Tuning an antibody Fv against a Verrucomicrobiota DUF4440 domain-containing protein

Target sequence: MTHSLQLRFAITLVVFAISPLSRGADSTMQANDEKPIRALIAAMSEAFAKLDAHAFSIVFHEDADFTNVWGMTAHGRKAIEEFHRPLLEGDGSGPIPSFKHAELKVMDTRIRFLRPDVASVDATWTQTGAVQNGHDMGVRKGLLMLIATKQGDDWGIAVMHNMDLPVTK

Starting Fv: VH: QVQLKESGPGLVAPSQSLSITCTVSGFSLTDYNVNWIRQPPGKGLEWLGMIDPDGDTIYNSALKSRLSITKDNSKSQVFLKMNSLQTDDTARYYCARDLFKDFIPGLFGYWGQGTLVTVSA VL: DIQMTQTTSSLSASLGDRVTISCRASHDVSIFLNWYQQKPDGTLKLLIYYISSLHSGVPSRFSGSGSGTDYSLTISNLEQEDVATYFCQQALSYPLTFGGGTKLEIK

The site on this DUF4440 protein comprised a helix carrying E82, F83 and P86, a strand carrying M72, and loops carrying W70, G94 to P97 and N133. At the start, heavy CDR3 lay against target S4, L7, W70, M72, P95 and I96, light CDR1 covered the helix, and light Y94 reached target G94, P95 and N133.

Binder residues are always marked heavy or light, and numbering is sequential along each chain, with no antibody scheme. The parent is the best design at the time. Every structure and binding effect here was computed, and none was measured.

The first mutant was light L92->I/S93->T, and its predicted interface was about as good as the parent's. Light L92 had rested on target P86, whereas the isoleucine only grazed target P95 and I96. Serine and threonine at light 93 both just brushed target P95. Neither replacement was kept.

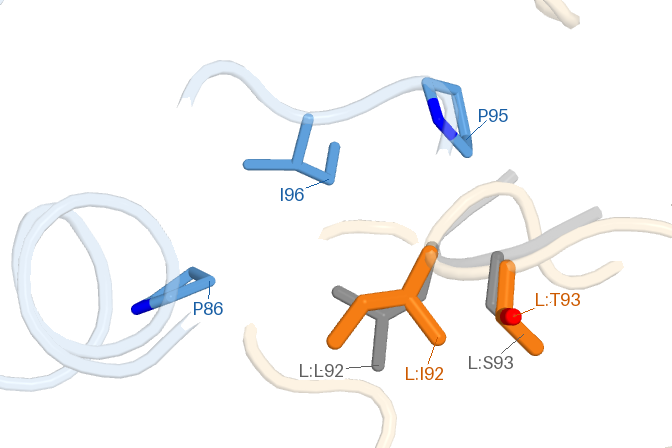
Light L92->I/S93->T beside target P86, P95 and I96, with old side chains in gray, new ones in orange and target residues in blue. Dashes in these pictures mark polar contacts in a single prediction; the discussion ignores those that don't recur across predictions.

Heavy F100->I was set against the parent, and its modelled binding was indistinguishable. The phenylalanine had made no consistent contact, while the isoleucine settled against target W70. Heavy F103 meanwhile lost target M72, so the gain and the loss may have cancelled. The parent stayed.

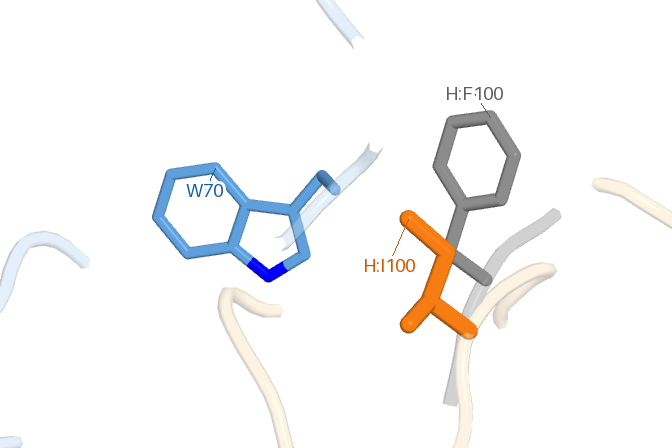
Heavy F100->I beside target W70.

Heavy P105->E came out as probably a far worse binder. The proline had lain against target P95, and the mutant could not be placed on the target reliably. Trading a rigid nonpolar ring for a flexible charged side chain plausibly cost both that packing and the shape of the loop.

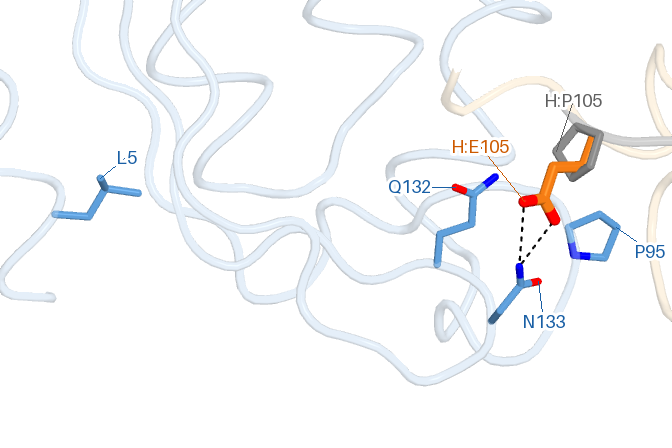
Heavy P105->E with target L5, P95, Q132 and N133.

With heavy I58->Y/light Y94->R, the predicted interaction was greatly weakened. Heavy I58 had only skimmed target N133, but light Y94 had covered target G94, P95 and N133 and hydrogen bonded to the last. No trustworthy bound structure emerged. Losing that aromatic ring was the natural suspect, although the two replacements were not separated.

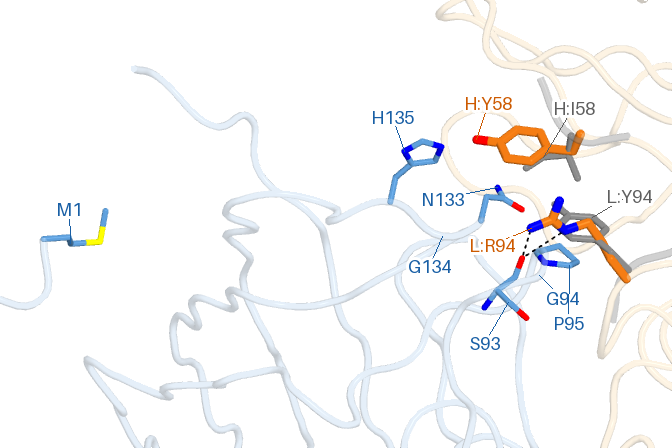
Light Y94->R/heavy I58->Y near target G94, P95, N133 and H135.

The heavy I58->N/heavy D102->T/light S30->G mutant was expected to bind far less avidly than the parent. Besides the marginal heavy I58, it replaced two hydrogen-bonding residues: heavy D102 had touched target S4 and made a backbone bond to target W70, and light S30 had touched target P86 and bonded to the backbone of target E82. The new binding mode was too uncertain to assign blame.

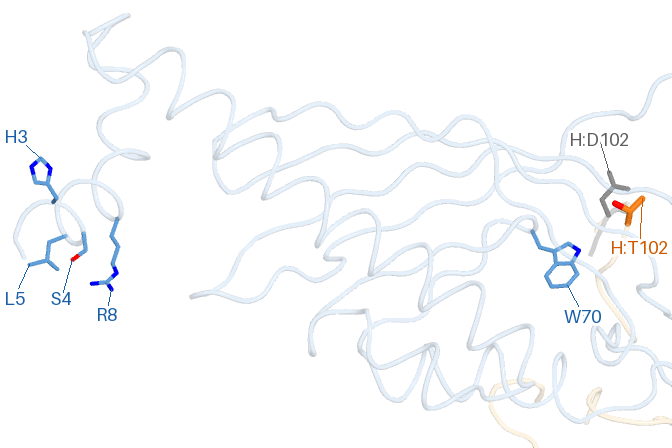
Heavy D102->T with target H3, S4, L5, R8 and W70.

For heavy I104->P/light F32->Y, the predicted interface was better than the parent's. Heavy I104 had contacted target L7, P95 and I96, and the proline sat against target W70 and I96. The tyrosine at light 32 kept target I96 but gave up target P86. Proline may have steadied the loop against the tryptophan, but the credit belonged to the pair, and this mutant became the parent.

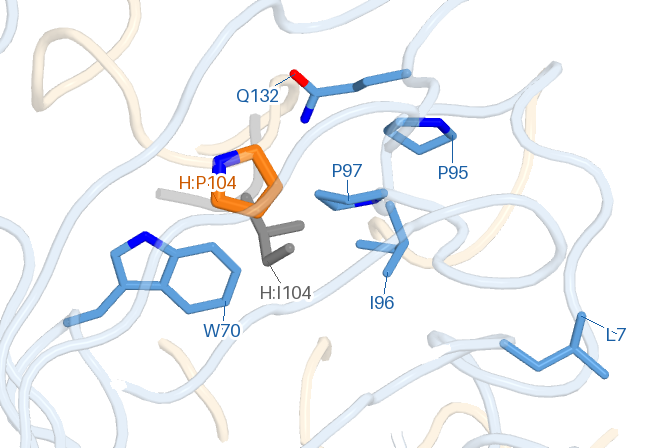
Heavy I104->P among target L7, W70, P95 and I96.

Compared with that new parent, heavy D56->N/light I31->L/light Y94->H was far inferior in computed binding. Heavy N56 drew closer to target H135, and light L31 added target A79 to its contact with target F83. Light H94 still covered target G94 and P95 but lacked the hydrogen bond to target N133, and heavy P104 lost target I96. Several contacts appeared elsewhere, so the particular contacts lost seemed to matter more than the amount of packing.

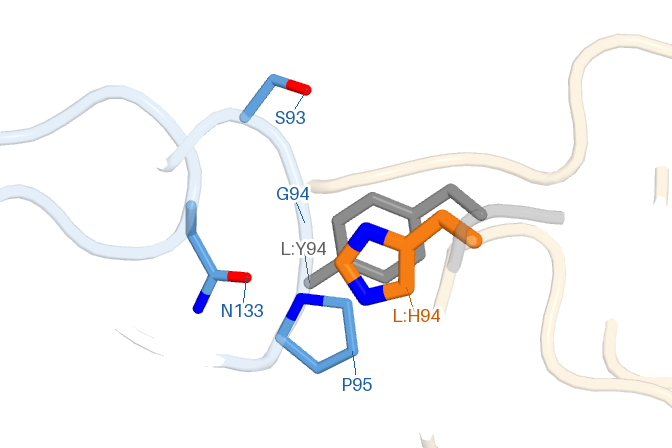
Light Y94->H with target S93, G94, P95 and N133.

Light S53->T was probably a neutral change, going by the prediction. Neither side chain held a lasting contact with the target in this background, so the extra methyl group had little to act on. The serine stayed.

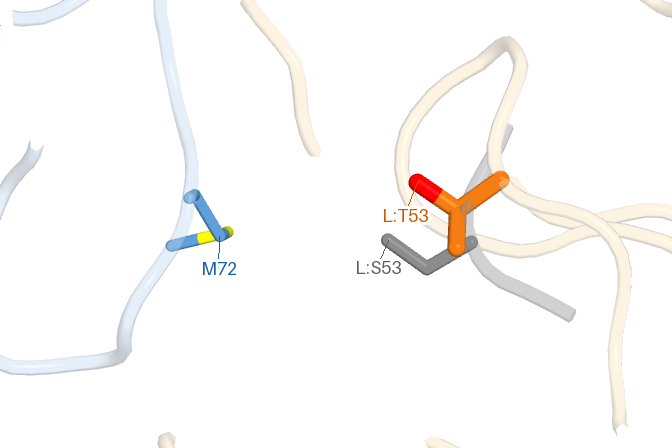
Light S53->T near target M72.

In heavy F100->I/heavy F103->Q/light I51->T, the modelled interaction was strengthened. Heavy I100 reached target W70 and M72, where the phenylalanine had held nothing steadily. Heavy Q103 kept the packing on target W70 and added a hydrogen bond, which an amide can offer and a phenyl ring cannot. Light 51 was off the interface before and after.

Nearby, light Y32 gained a hydrogen bond to the backbone of target F83, light Y49 met target M72, and light Y50 met target F83. Heavy P104 lost target I96, and light S30 lost its bond to the backbone of target E82. Heavy F100->I had been neutral alone in an earlier parent, so the gain probably needed its companions or the changed background. All three were carried forward.

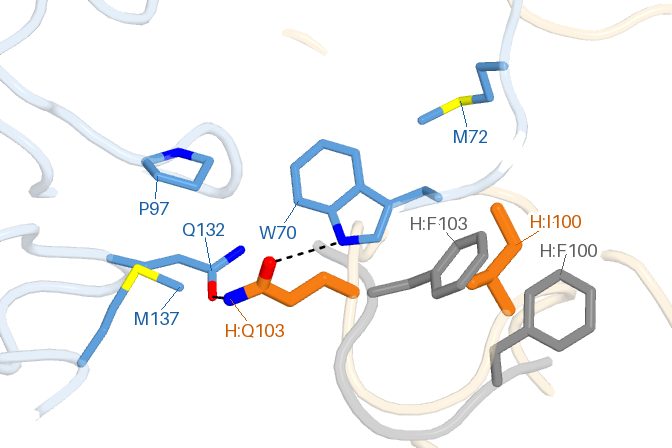
Heavy F103->Q/F100->I with target W70, M72, P97 and Q132.

The heavy P104->K/light I31->N/light Y94->I mutant was predicted to bind much less tightly than the parent. The lysine left target W70, as did neighbouring heavy Q103. Light N31 gave up the isoleucine's seat on target A79, E82 and F83, and light I94 retained only target P95. With three parts of the interface eroded together, no single replacement could be blamed.

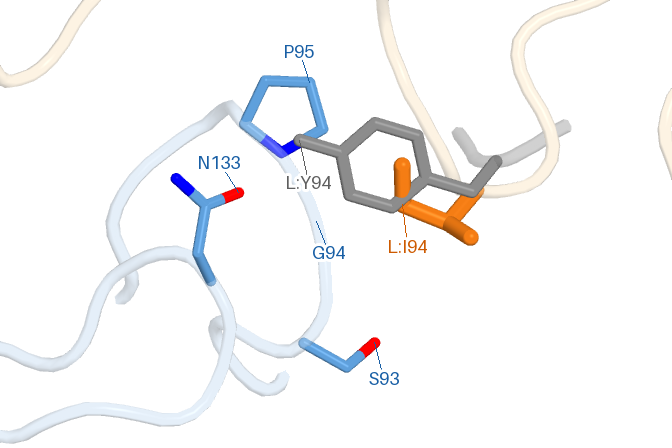
Light Y94->I with target S93, G94, P95 and N133.

Light Y50->V gave a better predicted interface than the parent. Valine touched target M72 and F83 just as tyrosine had, and light S30 now hydrogen bonded to both the backbone and the side chain of target E82. The smaller residue may have let light CDR1 settle against the helix while still covering the hydrophobic patch. This mutant became the parent.

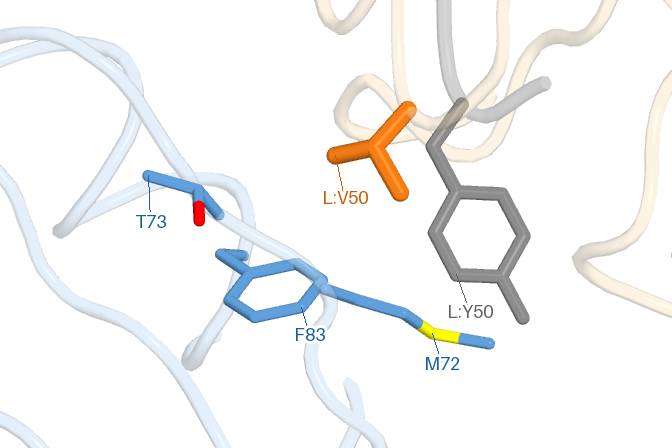
Light Y50->V with target M72, T73 and F83.

When light V50->Y/L92->F was set against it, computed binding was inferior. The restored tyrosine reached target M72 but not F83, while light F92 sat on target P86 as leucine had. Light S30 lost its bond to the side chain of target E82, and light I31 slipped off target A79 and E82. Undoing the valine could have explained this, leaving the phenylalanine's effect unclear.

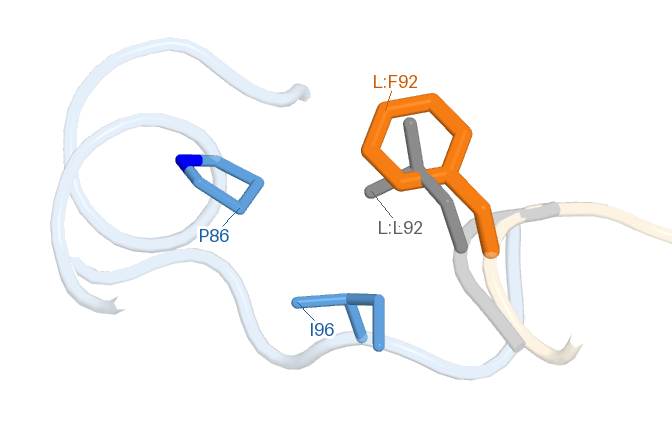
Light L92->F with target P86 and I96.

Light Y94->T was predicted to be a worse binder. Threonine only brushed target P95, where tyrosine had spanned target G94, P95 and N133 and supplied a hydrogen bond. The losses spread: heavy P105 left target P95, and backbone hydrogen bonds disappeared between heavy D102 and target W70 and between light S30 and target E82. This single replacement suggested that the tyrosine helped position the whole Fv.

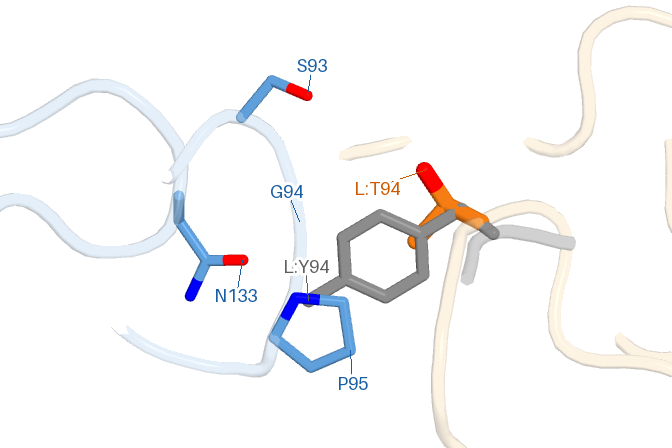
Light Y94->T with target S93, G94, P95 and N133.

With heavy P104->L/heavy P105->L/light I31->N, the computed interaction was severely weakened. Heavy L104 traded target W70 for glancing contacts, heavy L105 moved from target P95 to M72, and light N31 scarcely reached the helix. Heavy D102 and light S30 also lost their hydrogen bonds. Leucine is nonpolar like proline but does not restrain the backbone, which may have mattered alongside the polar replacement at light 31.

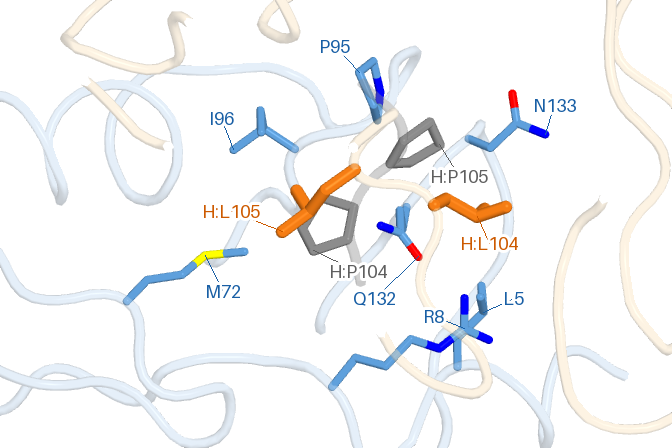
Heavy P104->L/P105->L near target R8, M72, P95, Q132 and N133.

The light A91->G mutant was expected to bind about as well as the parent. Both residues only skirted target P95 and I96, so the methyl group apparently contributed little. The alanine was retained.

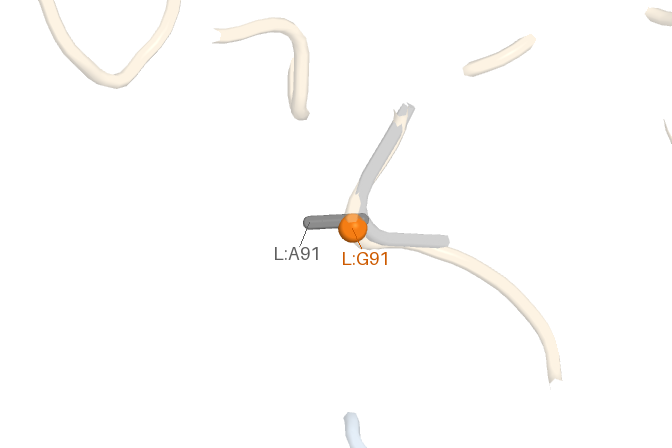
Light A91->G, with no target residue near enough to be drawn.

For heavy I100->W/heavy P105->L/light I31->V, the predicted interface was worse than the parent's. Both new heavy residues packed against target W70 and M72, but heavy 105 abandoned target P95, heavy P104 left target W70, and heavy D102 lost its backbone bond there. Light V31 no longer reached target A79. Light S30 swapped a hydrogen bond from target E82 to R85, and light G68 gained a backbone bond to target E82. The added bulk may have crowded the heavy loop out of position.

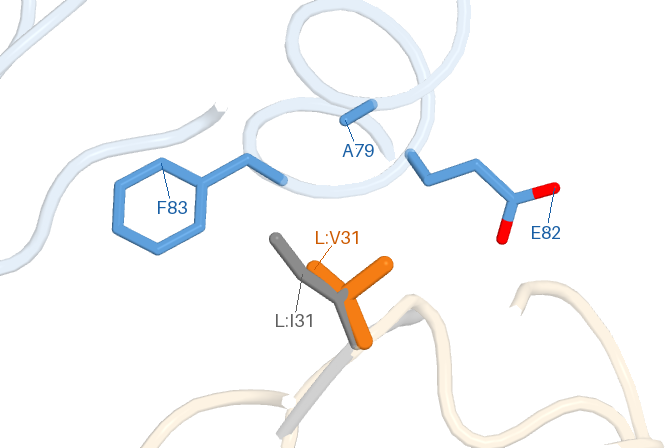
Light I31->V with target A79, E82 and F83, the old binder overlaid on the new pose.

Against the parent, light L92->G/S93->Y was inferior in modelled binding. Glycine lost the leucine's contact with target P86, and tyrosine merely grazed target P95, as serine had. Heavy L107 picked up target M72, but light S30 lost its bonds to target E82. Isoleucine at light 92 had earlier lost target P86 without penalty, so a looser loop or the bulkier neighbour seemed a likelier cause than that contact alone.

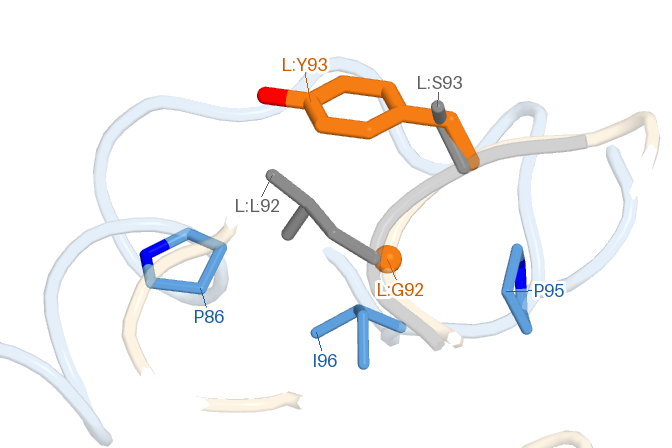
Light L92->G/S93->Y with target P86, P95 and I96.

The best design overall was the parent produced by light Y50->V. It carried heavy F100->I/F103->Q/I104->P and light F32->Y/Y50->V/I51->T, and was predicted to bind far better than the starting Fv, with a confidently modelled interface.

Final Fv: VH: QVQLKESGPGLVAPSQSLSITCTVSGFSLTDYNVNWIRQPPGKGLEWLGMIDPDGDTIYNSALKSRLSITKDNSKSQVFLKMNSLQTDDTARYYCARDLIKDQPPGLFGYWGQGTLVTVSA VL: DIQMTQTTSSLSASLGDRVTISCRASHDVSIYLNWYQQKPDGTLKLLIYVTSSLHSGVPSRFSGSGSGTDYSLTISNLEQEDVATYFCQQALSYPLTFGGGTKLEIK

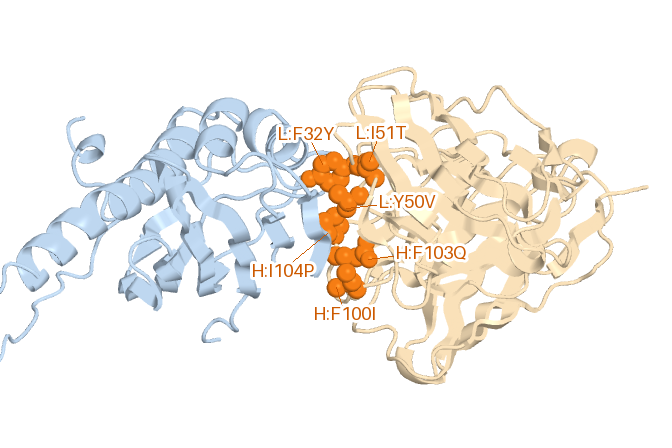
The final complex, with the target in pale blue, the binder in pale orange and side chains that differ from the start as orange spheres.

The predictions favored a binder that held three areas together. Around target W70, they favored heavy I100, Q103 and P104 for packing and heavy D102 for a backbone hydrogen bond, with heavy P105 resting on target P95. The gains in this loop came in groups, so individual shares remained uncertain, but every mutant that removed either proline fared worse.

Along the target helix and M72, they favored a small hydrogen-bonding residue at light 30 for target E82, isoleucine at light 31, and tyrosine at light 32 bonding to the backbone of target F83. At light 50, compact valine beat tyrosine, the only gain isolated to one replacement. Light 92 accepted leucine or isoleucine, and small changes at light 53, 91 and 93 made little difference.

At target G94, P95 and N133, they favored tyrosine at light 94, which offered both a broad ring and a hydrogen bond. The things to avoid, judging partly from combined mutants, were replacing that tyrosine, putting charged or more flexible residues at heavy 104 and 105, making light 31 polar, and adding bulk that won new contacts at the expense of established hydrogen bonds.